Researcher: A phenylalanine on a β-strand marks this site on a Bifidobacterium phage transcriptional regulator.

The target is: MREPMNVTATAERSGGWWAVEVPEIPGLFTQARRLDQIDAMVRDAAGMLGREVGTVTVEPRLSEQDERMLAELLDARRQASEAQSHASSLTRATVDALRAQGMTVRDVADIIGVTPQRVSTIANA

The starting nanobody is: QWQLVESGGGLVQAGGSLRLSCTASGRTISTYAMGWYRQTAGNEREWVAYILSGGPTKYADSVKGRFTISRDNAKNTVYLQMNSLKPEDTAVYYCAALDGSYFLADHEELYDSWGQGTPVTVSS

This is the structural model for those sequences.
């Protein structure tokens, strides 16, 4: 009876190739030219061992410097996304509050610095 | 149908260096994963290093930083450069070939060919 197992494929750069290891299957090593080939390469190697593989999670291992650069990029993107969501929430709340006071769509747009169409879209959503 | 022949073994003082060679005949090594194993008396063989057909390499922790595996497909030969040798490195060294783009260190039964071995003795 075969039980599919979910595995991790750790990949390190080696001379124009990705050197691939699978911690859940010690002793299994393979290679790929591109990250998108790693799933198939792992399944092929595991198949030689009679192992059915479920999900293959590919984890590229970069240098410490490149990992720090990537982490900084992803954190900056996360902060920008959160700031955008916060601004959207505040914009809606402001439109709602000013409209409830009886201000026209045009006046609200002038006050918050957007088009009247944008104010109408927010108010109708 | 493969023949793998190891050479370059011998007696060396601790701290010294040796270069082992493994030359194949019968088939070309260009699409094979190639590896080195070693065996001491009364023990099972242990893997030492491998090199995949594309070039990726890996080493056992006990030899990392001291041993280097390389391949020369034009000469149909794989090398093991052994530096900073220790008495613990004393063993018979075997070359092995596995057809495929992978290496299966814990599954020696799947290998296509093994060499006869070349003894290495590291004296203190």
């Amino acid at each position: 009876m075969r039980e599919p197992m979910n595995v991790t494929a750790t990949a390190e750069r080696s001379g124009g190739w990705w050197a691939v290891e699978v911690p859940e299957i010690p002793g299994l090593f393979t290679q790929a030219r591109r990250l998108d080939q790693i799933d198939a390469m792992v399944r092929d190697a595991a198949g030689m061992l009679g192992r059915e593989v479920g999900t293959v999670t590919v984890e590229p291992r970069l240098s410490e410097q490149d990992e720090r650069m990537l982490a900084e990029l992803l954190d900056a993107r996360r902060q920008a996304s959160e700031a955008q969501s916060h601004a959207s929430s505040l914009t809606r709340a402001t439109v709602d509050a000013l409209r409830a006071q009886g201000m026209t769509v045009r006046d609200v747009a002038d006050i918050i610095g957007v088009t009247p169409q944008r104010v109408s879209t927010i108010a109708n959503a | 149908q493969w023949q793998l022949v190891e050479s370059g073994g011998g007696l060396v003082q601790a701290g010294g260096s040796l270069r082992l060679s493994c030359t194949a005949s019968g088939r070309t090594i260009s699409t094979y994963a190639m590896g080195w194993y070693r065996q001491t008396a009364g023990n099972e063989r242990e893997w030492v290093a491998y090199i995949l057909s594309g070039g990726p390499t890996k080493y056992a922790d006990s030899v990392k930083g001291r041993f280097t595996i390389s391949r020369d497909n034009a000469k149909n030969t794989v090398y093991l450069q052994m530096n900073s040798l220790k008495p613990e490195d004393t063993a018979v060294y075997y070359c092995a070939a596995l057809d495929g783009s992978y290496f299966l260190a814990d599954h020696e039964e799947l290998y296509d060919s093994w060499g006869q071995g070349t003894p290495v003795t590291v004296s203190s």

How do they meet?

Modeller: Every structure and binding outcome here is computed, not measured. The binder's CDR2 loop lies across target Trp17, Phe29 and Gln31. Its CDR3 loop pairs with the backbone of target Gly27 and Phe29 and reaches a helix bearing Ala45, Met48 and Leu49.

Researcher: Substitutions are always in the binder. Gly54 hydrogen-bonds to target Trp17 and Gln31, Tyr102 touches Thr30 and the helix, and Phe103 and Ala105 pair with Phe29 and Gly27. Is binding diminished in Gly54Phe/Tyr102Phe/Phe103Gly/Ala105Ile?

Modeller: Yes, predicted binding is diminished. The backbone pairing survives, but binder Phe54 takes over its neighbour Pro56's contacts, and Gly103 has no ring to lay against target Phe29. Either could contribute.

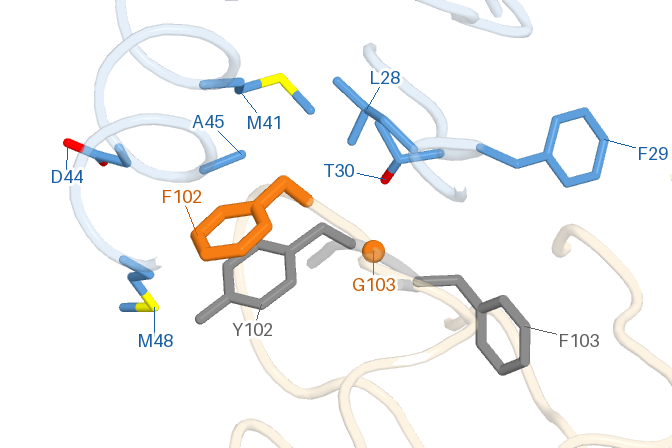
Tyr102Phe/Phe103Gly near target Phe29, Thr30 and Met48, with old side chains gray, new ones orange and target residues blue. The close-ups each come from a single predicted structure, whose polar contacts are dashed; the discussion ignores those that don't recur across predictions.

Researcher: Leu52Val/Gly54Met/Leu104Phe changes that glycine, a leucine on target Thr30 and Gln31, and another on Leu28 and Leu49. How does it affect the bound state?

Modeller: The modelled bound state is destabilised. No reliable pose emerges, so contacts cannot explain why.

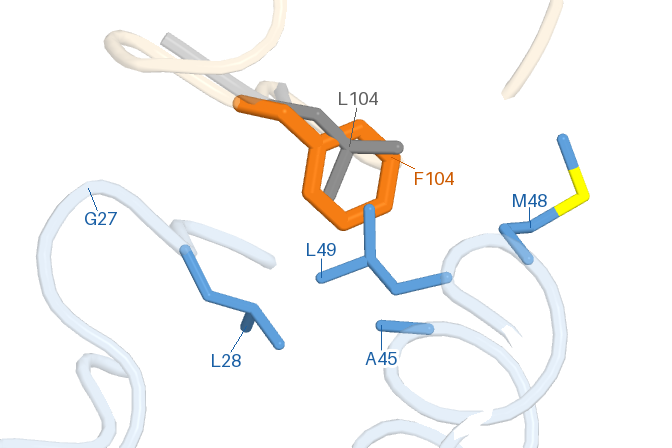
Leu104Phe near target Leu28, Met48 and Leu49.

Researcher: Ser101 makes a backbone hydrogen bond with target Thr30, which Leu52 also touches, and Phe103 rests on Phe29. Does Leu52Val/Ser101Tyr/Phe103Tyr at least match the starting design?

Modeller: No, it is predicted to fall far short. Its placement is uncertain, and no single substitution can be blamed.

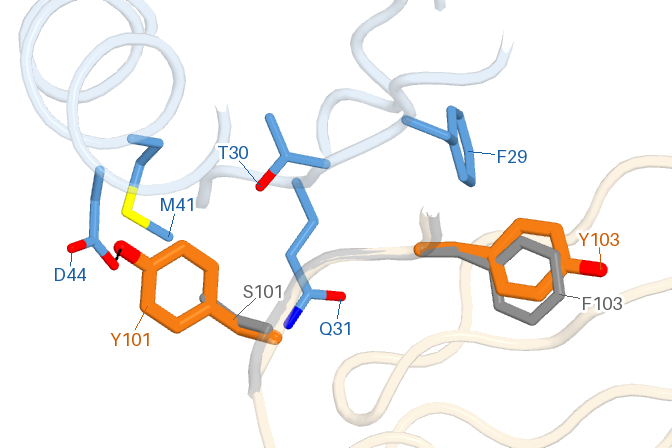
Ser101Tyr/Phe103Tyr near target Phe29, Thr30 and Asp44.

Researcher: Does Leu104Tyr alone, replacing the leucine against target Leu28 and Leu49, raise, lower or preserve binding?

Modeller: It lowers predicted binding. The tyrosine keeps both contacts and hydrogen-bonds to the backbone of target Ala45, but binder Tyr102 trades Met48 for Met41 and Asp44. A larger, more polar side chain may fit this hydrophobic patch only by disturbing its neighbours.

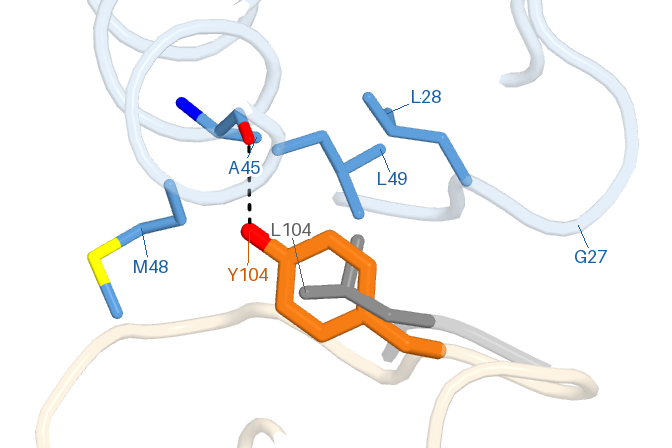
Leu104Tyr near target Leu28, Ala45 and Leu49.

Researcher: Ser101His replaces the serine bonded to target Thr30. If built, would this candidate beat the start?

Modeller: Most likely, according to the prediction. Histidine keeps the backbone bond, adds hydrogen bonds to target Thr30 and Asp44, and touches Met41. Its polar ring probably reaches partners that serine is too short for. This becomes the working design.

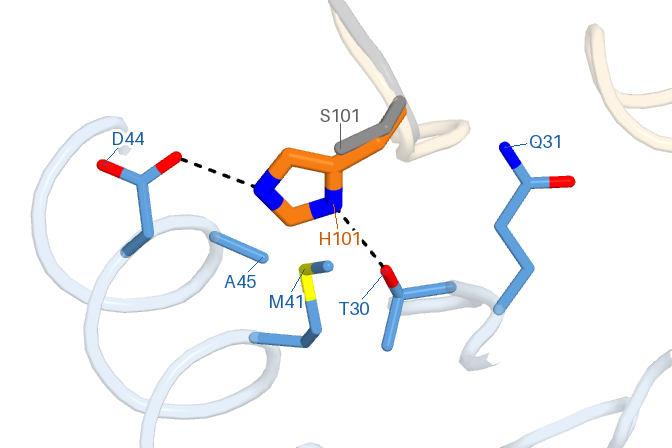
Ser101His near target Thr30, Met41 and Asp44.

Researcher: Gly54 bonds to target Trp17 and Gln31, Gly55 grazes Gln31, Leu104 meets Leu28 and Leu49, and Asp106 skims Pro26 and Gly27. Is binding diminished in Gly54Arg/Gly55Gln/Leu104Val/Asp106Glu?

Modeller: Yes, predicted binding drops sharply, with no dependable pose. Glycines allow backbone angles that other residues resist, so replacing both might distort CDR2.

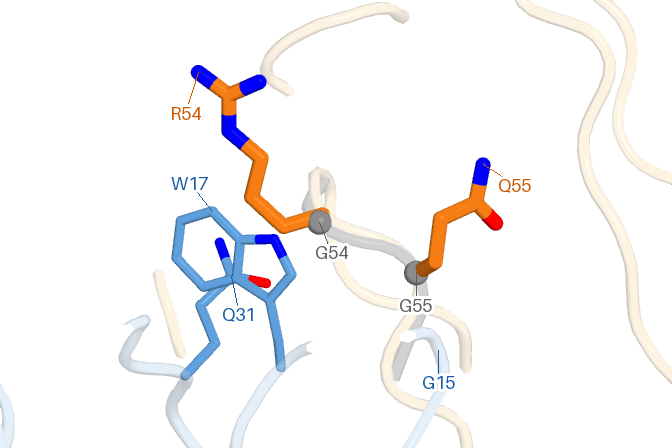
Gly54Arg/Gly55Gln near target Gly15, Trp17 and Gln31.

Researcher: In Leu52Phe/Leu98Glu/Glu108Pro, only Leu52 starts with steady contacts, on target Thr30 and Gln31. What happens to the bound state?

Modeller: It is stabilised in the model. Phe52 keeps those contacts and adds target Ala19, Val20 and Phe29. Binder Thr31 and Ser53 settle against Trp17, while Gly54 loses its hydrogen bonds. The ring plausibly covers the hydrophobic strand surface better, though its effect is not isolated. All three substitutions carry forward.

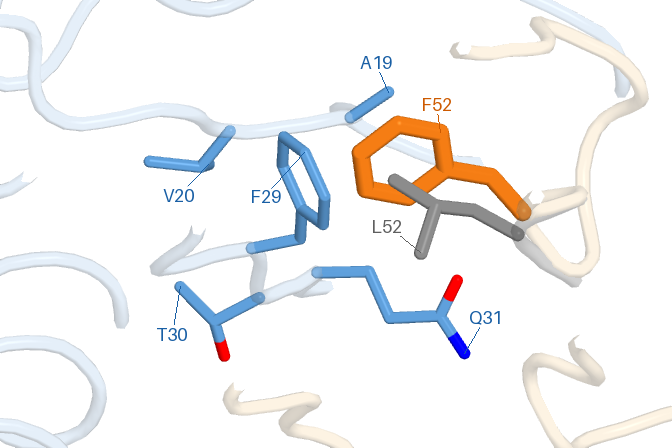
Leu52Phe near target Ala19, Val20 and Phe29, with the old binder laid onto the new pose.

Researcher: Phe52Tyr/Ser53Thr/Asp99Arg/Tyr102Val alters that ring, the serine on target Trp17 and Gln31, an aspartate without a lasting partner, and the tyrosine on Thr30, Asp44, Ala45 and Met48. I need something as good as the working design. Does it clear that bar?

Modeller: Yes, and it is predicted to surpass it. Tyr52 hydrogen-bonds to the backbone of target Val20, Thr53 keeps serine's contacts, and Val102 touches only Ala45. Binder His101 gains Trp17 and Gln31. The new hydroxyl bond and a resettled CDR3 may both help. All four join the working design.

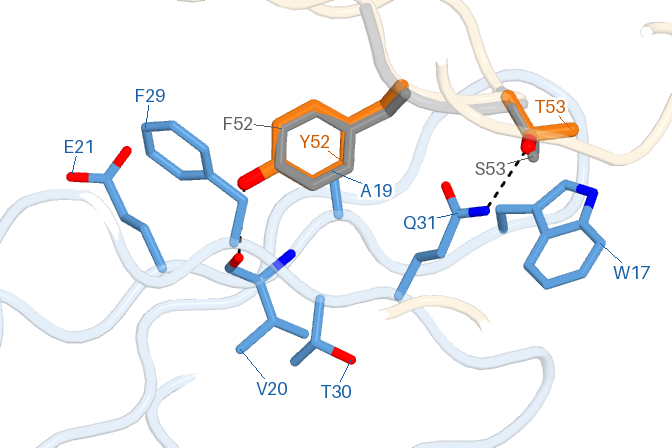
Phe52Tyr/Ser53Thr near target Trp17, Val20, Phe29 and Gln31.

Researcher: Binder Tyr50, Tyr52 and Lys58 surround target Phe29, Lys58 forms a salt bridge with Glu21, and His107 touches Leu49. Does Tyr50Met/Tyr52Lys/Lys58Asp/His107Trp raise, lower or preserve binding?

Modeller: It greatly lowers computed binding and leaves the pose unresolved. Removing two rings and placing an acid opposite target Glu21 are plausible causes.

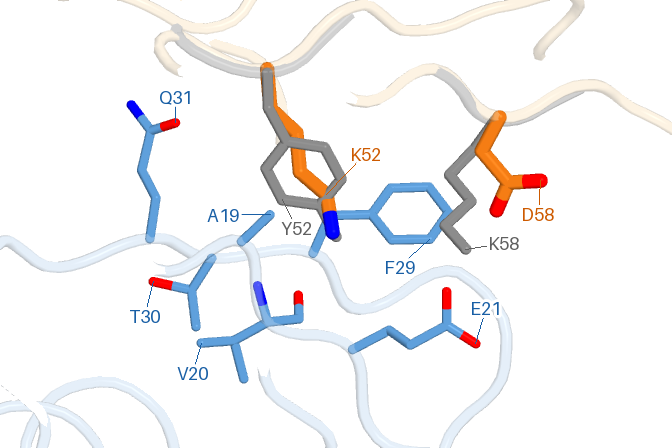
Tyr52Lys/Lys58Asp near target Glu21 and Phe29, with the variant laid onto the earlier design's pose.

Researcher: Would His107Phe alone, at the contact with target Leu49, beat the working design?

Modeller: Probably not; it is expected to fall short. Phenylalanine touches Leu49 too, so the contacts do not explain the loss.

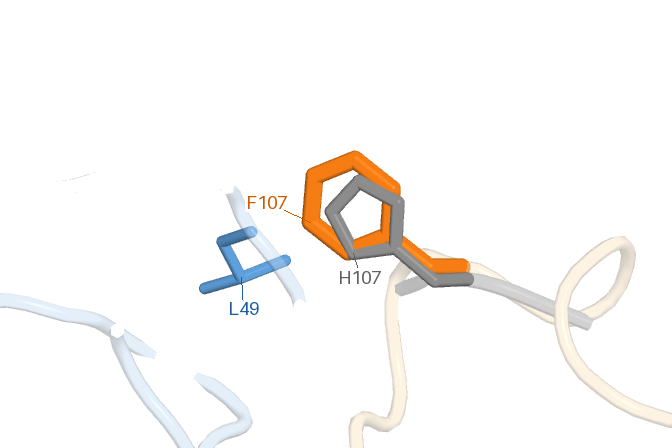
His107Phe beside target Leu49.

Researcher: Tyr52 covers target Ala19, Val20 and Phe29 and bonds to Val20's backbone. Is binding diminished in Tyr52Val?

Modeller: Yes, severely, in the prediction, and no credible pose remains. Valine presumably cannot span that surface, and it has no hydroxyl to offer. This single substitution shows how much depends on the position.

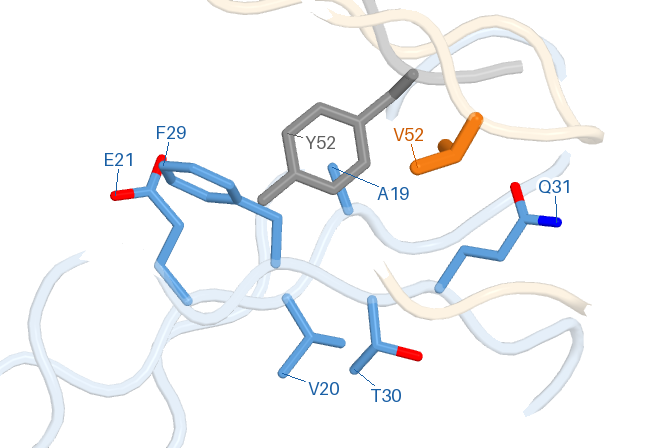
Tyr52Val near target Ala19, Val20 and Phe29.

Researcher: Tyr52Leu/Thr53Ile/Val102Tyr/Ala105Ile changes the same tyrosine, the threonine on target Trp17 and Gln31, the valine on Ala45 and the alanine on Gly27. How does the bound state respond?

Modeller: The modelled complex is strongly destabilised. Leu52 and Tyr102 resume their starting contacts, and Ile53 only brushes target Gln31. Giving up the ring against Val20 and Phe29 is a likely contributor.

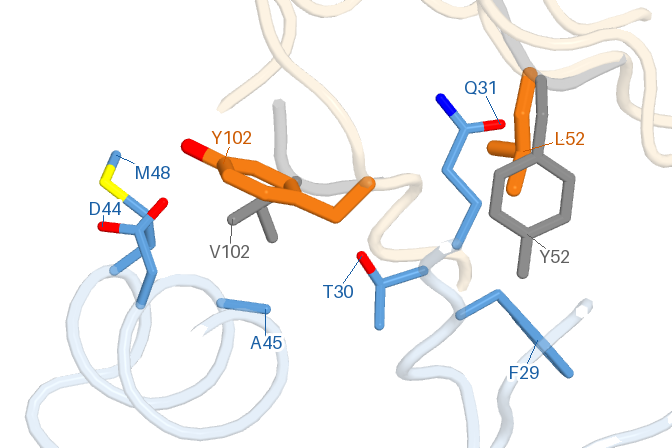
Tyr52Leu/Val102Tyr near target Thr30, Gln31 and Met48, with the old binder laid onto the new pose.

Researcher: Thr31Ile/Tyr52His/Leu110Ser replaces that tyrosine and two glancing contacts, Thr31 on target Trp17 and Gln31, and Leu110 on Met48. Does it at least equal the working design?

Modeller: No, its predicted binding falls far below. His52 touches target Ala19 and bonds to Gln31 but misses Val20 and Phe29. Ile31 stays marginal and Ser110 has no steady partner. A smaller, more polar ring may be inadequate here.

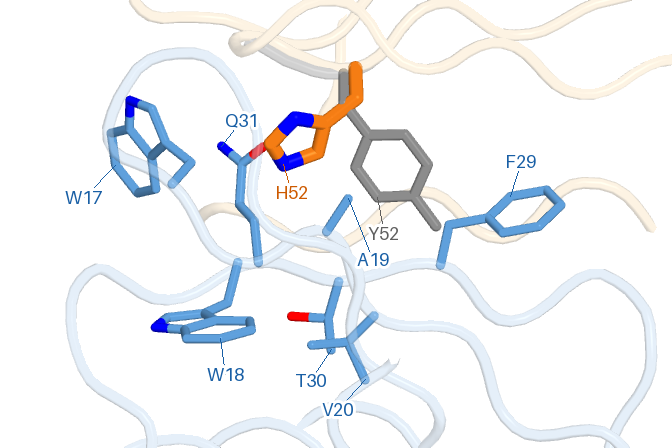
Tyr52His near target Ala19, Val20, Phe29 and Gln31.

Researcher: Phe103 both leans on target Phe29 and pairs with its backbone. Does Phe103Val raise, lower or preserve binding?

Modeller: It lowers predicted binding substantially. Valine loses both interactions and merely grazes target Gly27, and binder Glu98 loses a hydrogen bond to Gln31. The ring probably helps seat CDR3 along the strand, although the earlier Gly103 candidate keeps the pairing without it.

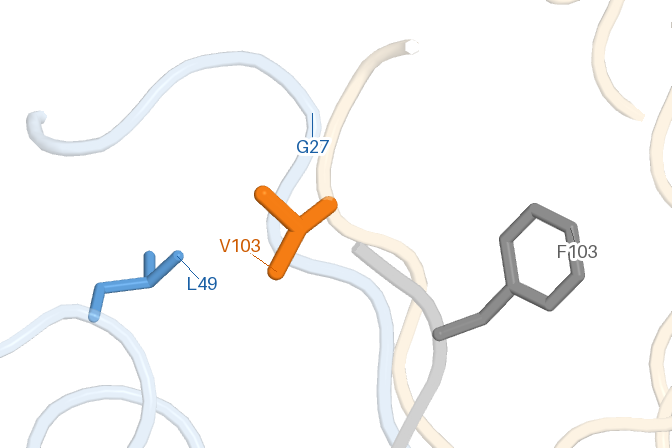
Phe103Val with target Gly27 and Leu49, the old binder laid onto the new pose.

Researcher: Val102 sits against target Ala45. If built, would Val102Asp outdo the working design?

Modeller: Probably not; it is expected to trail by a wide margin. Aspartate finds no stable contact, and binder His101 loses Trp17 and its backbone pairing with Gln31. A negative charge probably suits neither this nonpolar spot nor nearby target Asp44.

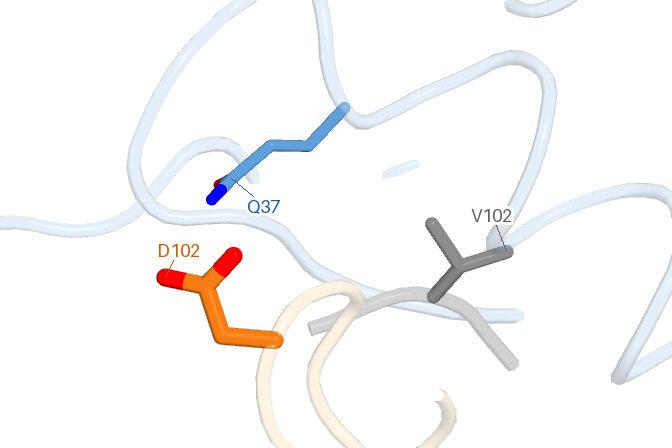
Val102Asp with target Gln37, the old binder laid onto the new pose.

Researcher: Tyr52 and Phe103 touch target Phe29, Gly54 now bonds to Ser14, and Leu104 meets Leu28, Met48 and Leu49. Is binding diminished in Tyr52Met/Gly54Leu/Phe103Thr/Leu104Ile?

Modeller: Yes, computed binding is greatly diminished. There is no trustworthy pose, but removing both rings fits the losses seen when either alone becomes valine.

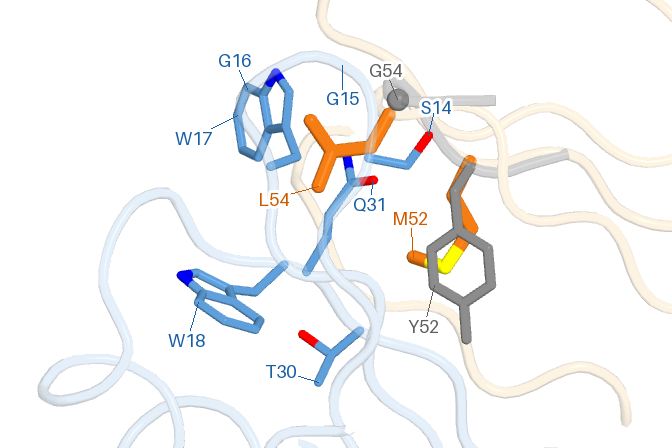
Tyr52Met/Gly54Leu near target Ser14, Trp17 and Gln31, with the variant laid onto the earlier design's pose.

Researcher: Thr53 touches target Trp17 and bonds to Gln31 through both backbone and side chain. What is the impact of Thr53Val on the bound state?

Modeller: It is essentially unaltered in the model. The similarly shaped valine keeps Trp17 and the backbone bond and rests against Gln31, suggesting that the hydroxyl is dispensable. The working design retains threonine.

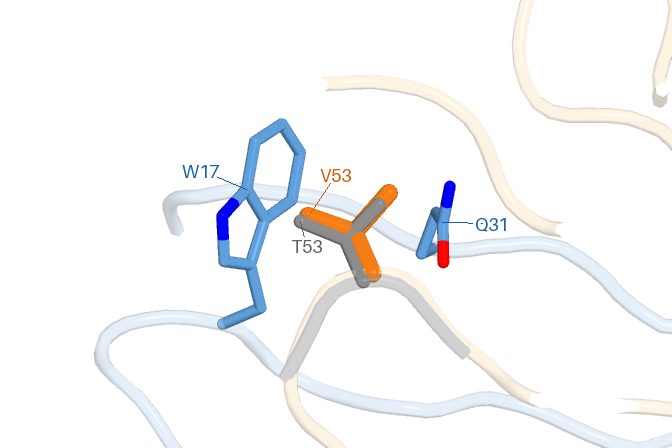
Thr53Val beside target Trp17 and Gln31.

Researcher: Tyr50 and Phe103 contact target Phe29, Ala105 pairs with Gly27, and Leu110 skims Met48. Is Tyr50Arg/Phe103Met/Ala105Gly/Leu110His at least as good as the working design?

Modeller: No, it is predicted to fall far short, without a well-defined pose. Stripping aromatic partners from target Phe29 may be responsible, and glycine could also loosen the loop.

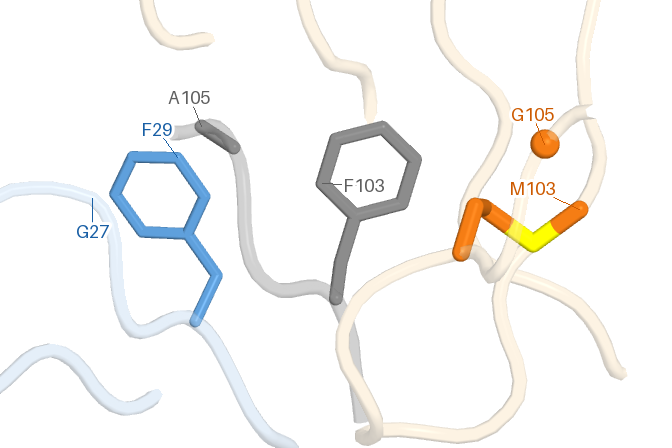
Phe103Met/Ala105Gly near target Gly27 and Phe29, with the variant laid onto the earlier design's pose.

Researcher: Which design is best overall?

Modeller: The one carrying Leu52Tyr/Ser53Thr/Leu98Glu/Asp99Arg/Ser101His/Tyr102Val/Glu108Pro. It is predicted to bind far better than the start, with a confidently modelled interface.

Its sequence is: QWQLVESGGGLVQAGGSLRLSCTASGRTISTYAMGWYRQTAGNEREWVAYIYTGGPTKYADSVKGRFTISRDNAKNTVYLQMNSLKPEDTAVYYCAAERGHVFLADHPELYDSWGQGTPVTVSS

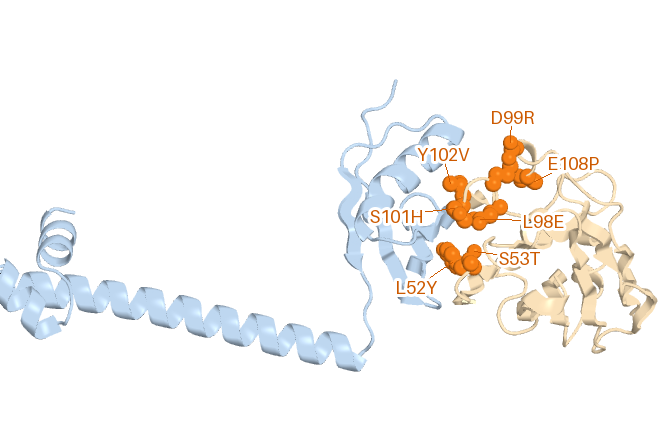
The final complex, with the target pale blue, the binder pale orange and side chains that differ from the start as orange spheres.

Researcher: What does this target want from a binder?

Modeller: The predictions favor aromatic rings around target Phe29. The clearest cases are binder Tyr52, which also bonds to the backbone of target Val20, and Phe103, with Trp47 and Tyr50 alongside. Binder positions 103 and 105 pair with the target backbone, and Lys58 supplies a positive charge opposite Glu21.

In CDR3 they also favor histidine at 101 for hydrogen bonding around target Thr30 and Gln31, a nonpolar residue such as valine at 102, leucine at 104 against the helix, and histidine over phenylalanine at 107. In CDR2, position 53 accepts threonine or valine.

They disfavor shrinking the rings at 52 or 103, an acid at 102 and tyrosine at 104. Every candidate replacing Gly54 also fares worse, though always with other substitutions, so keeping that glycine is the cautious choice.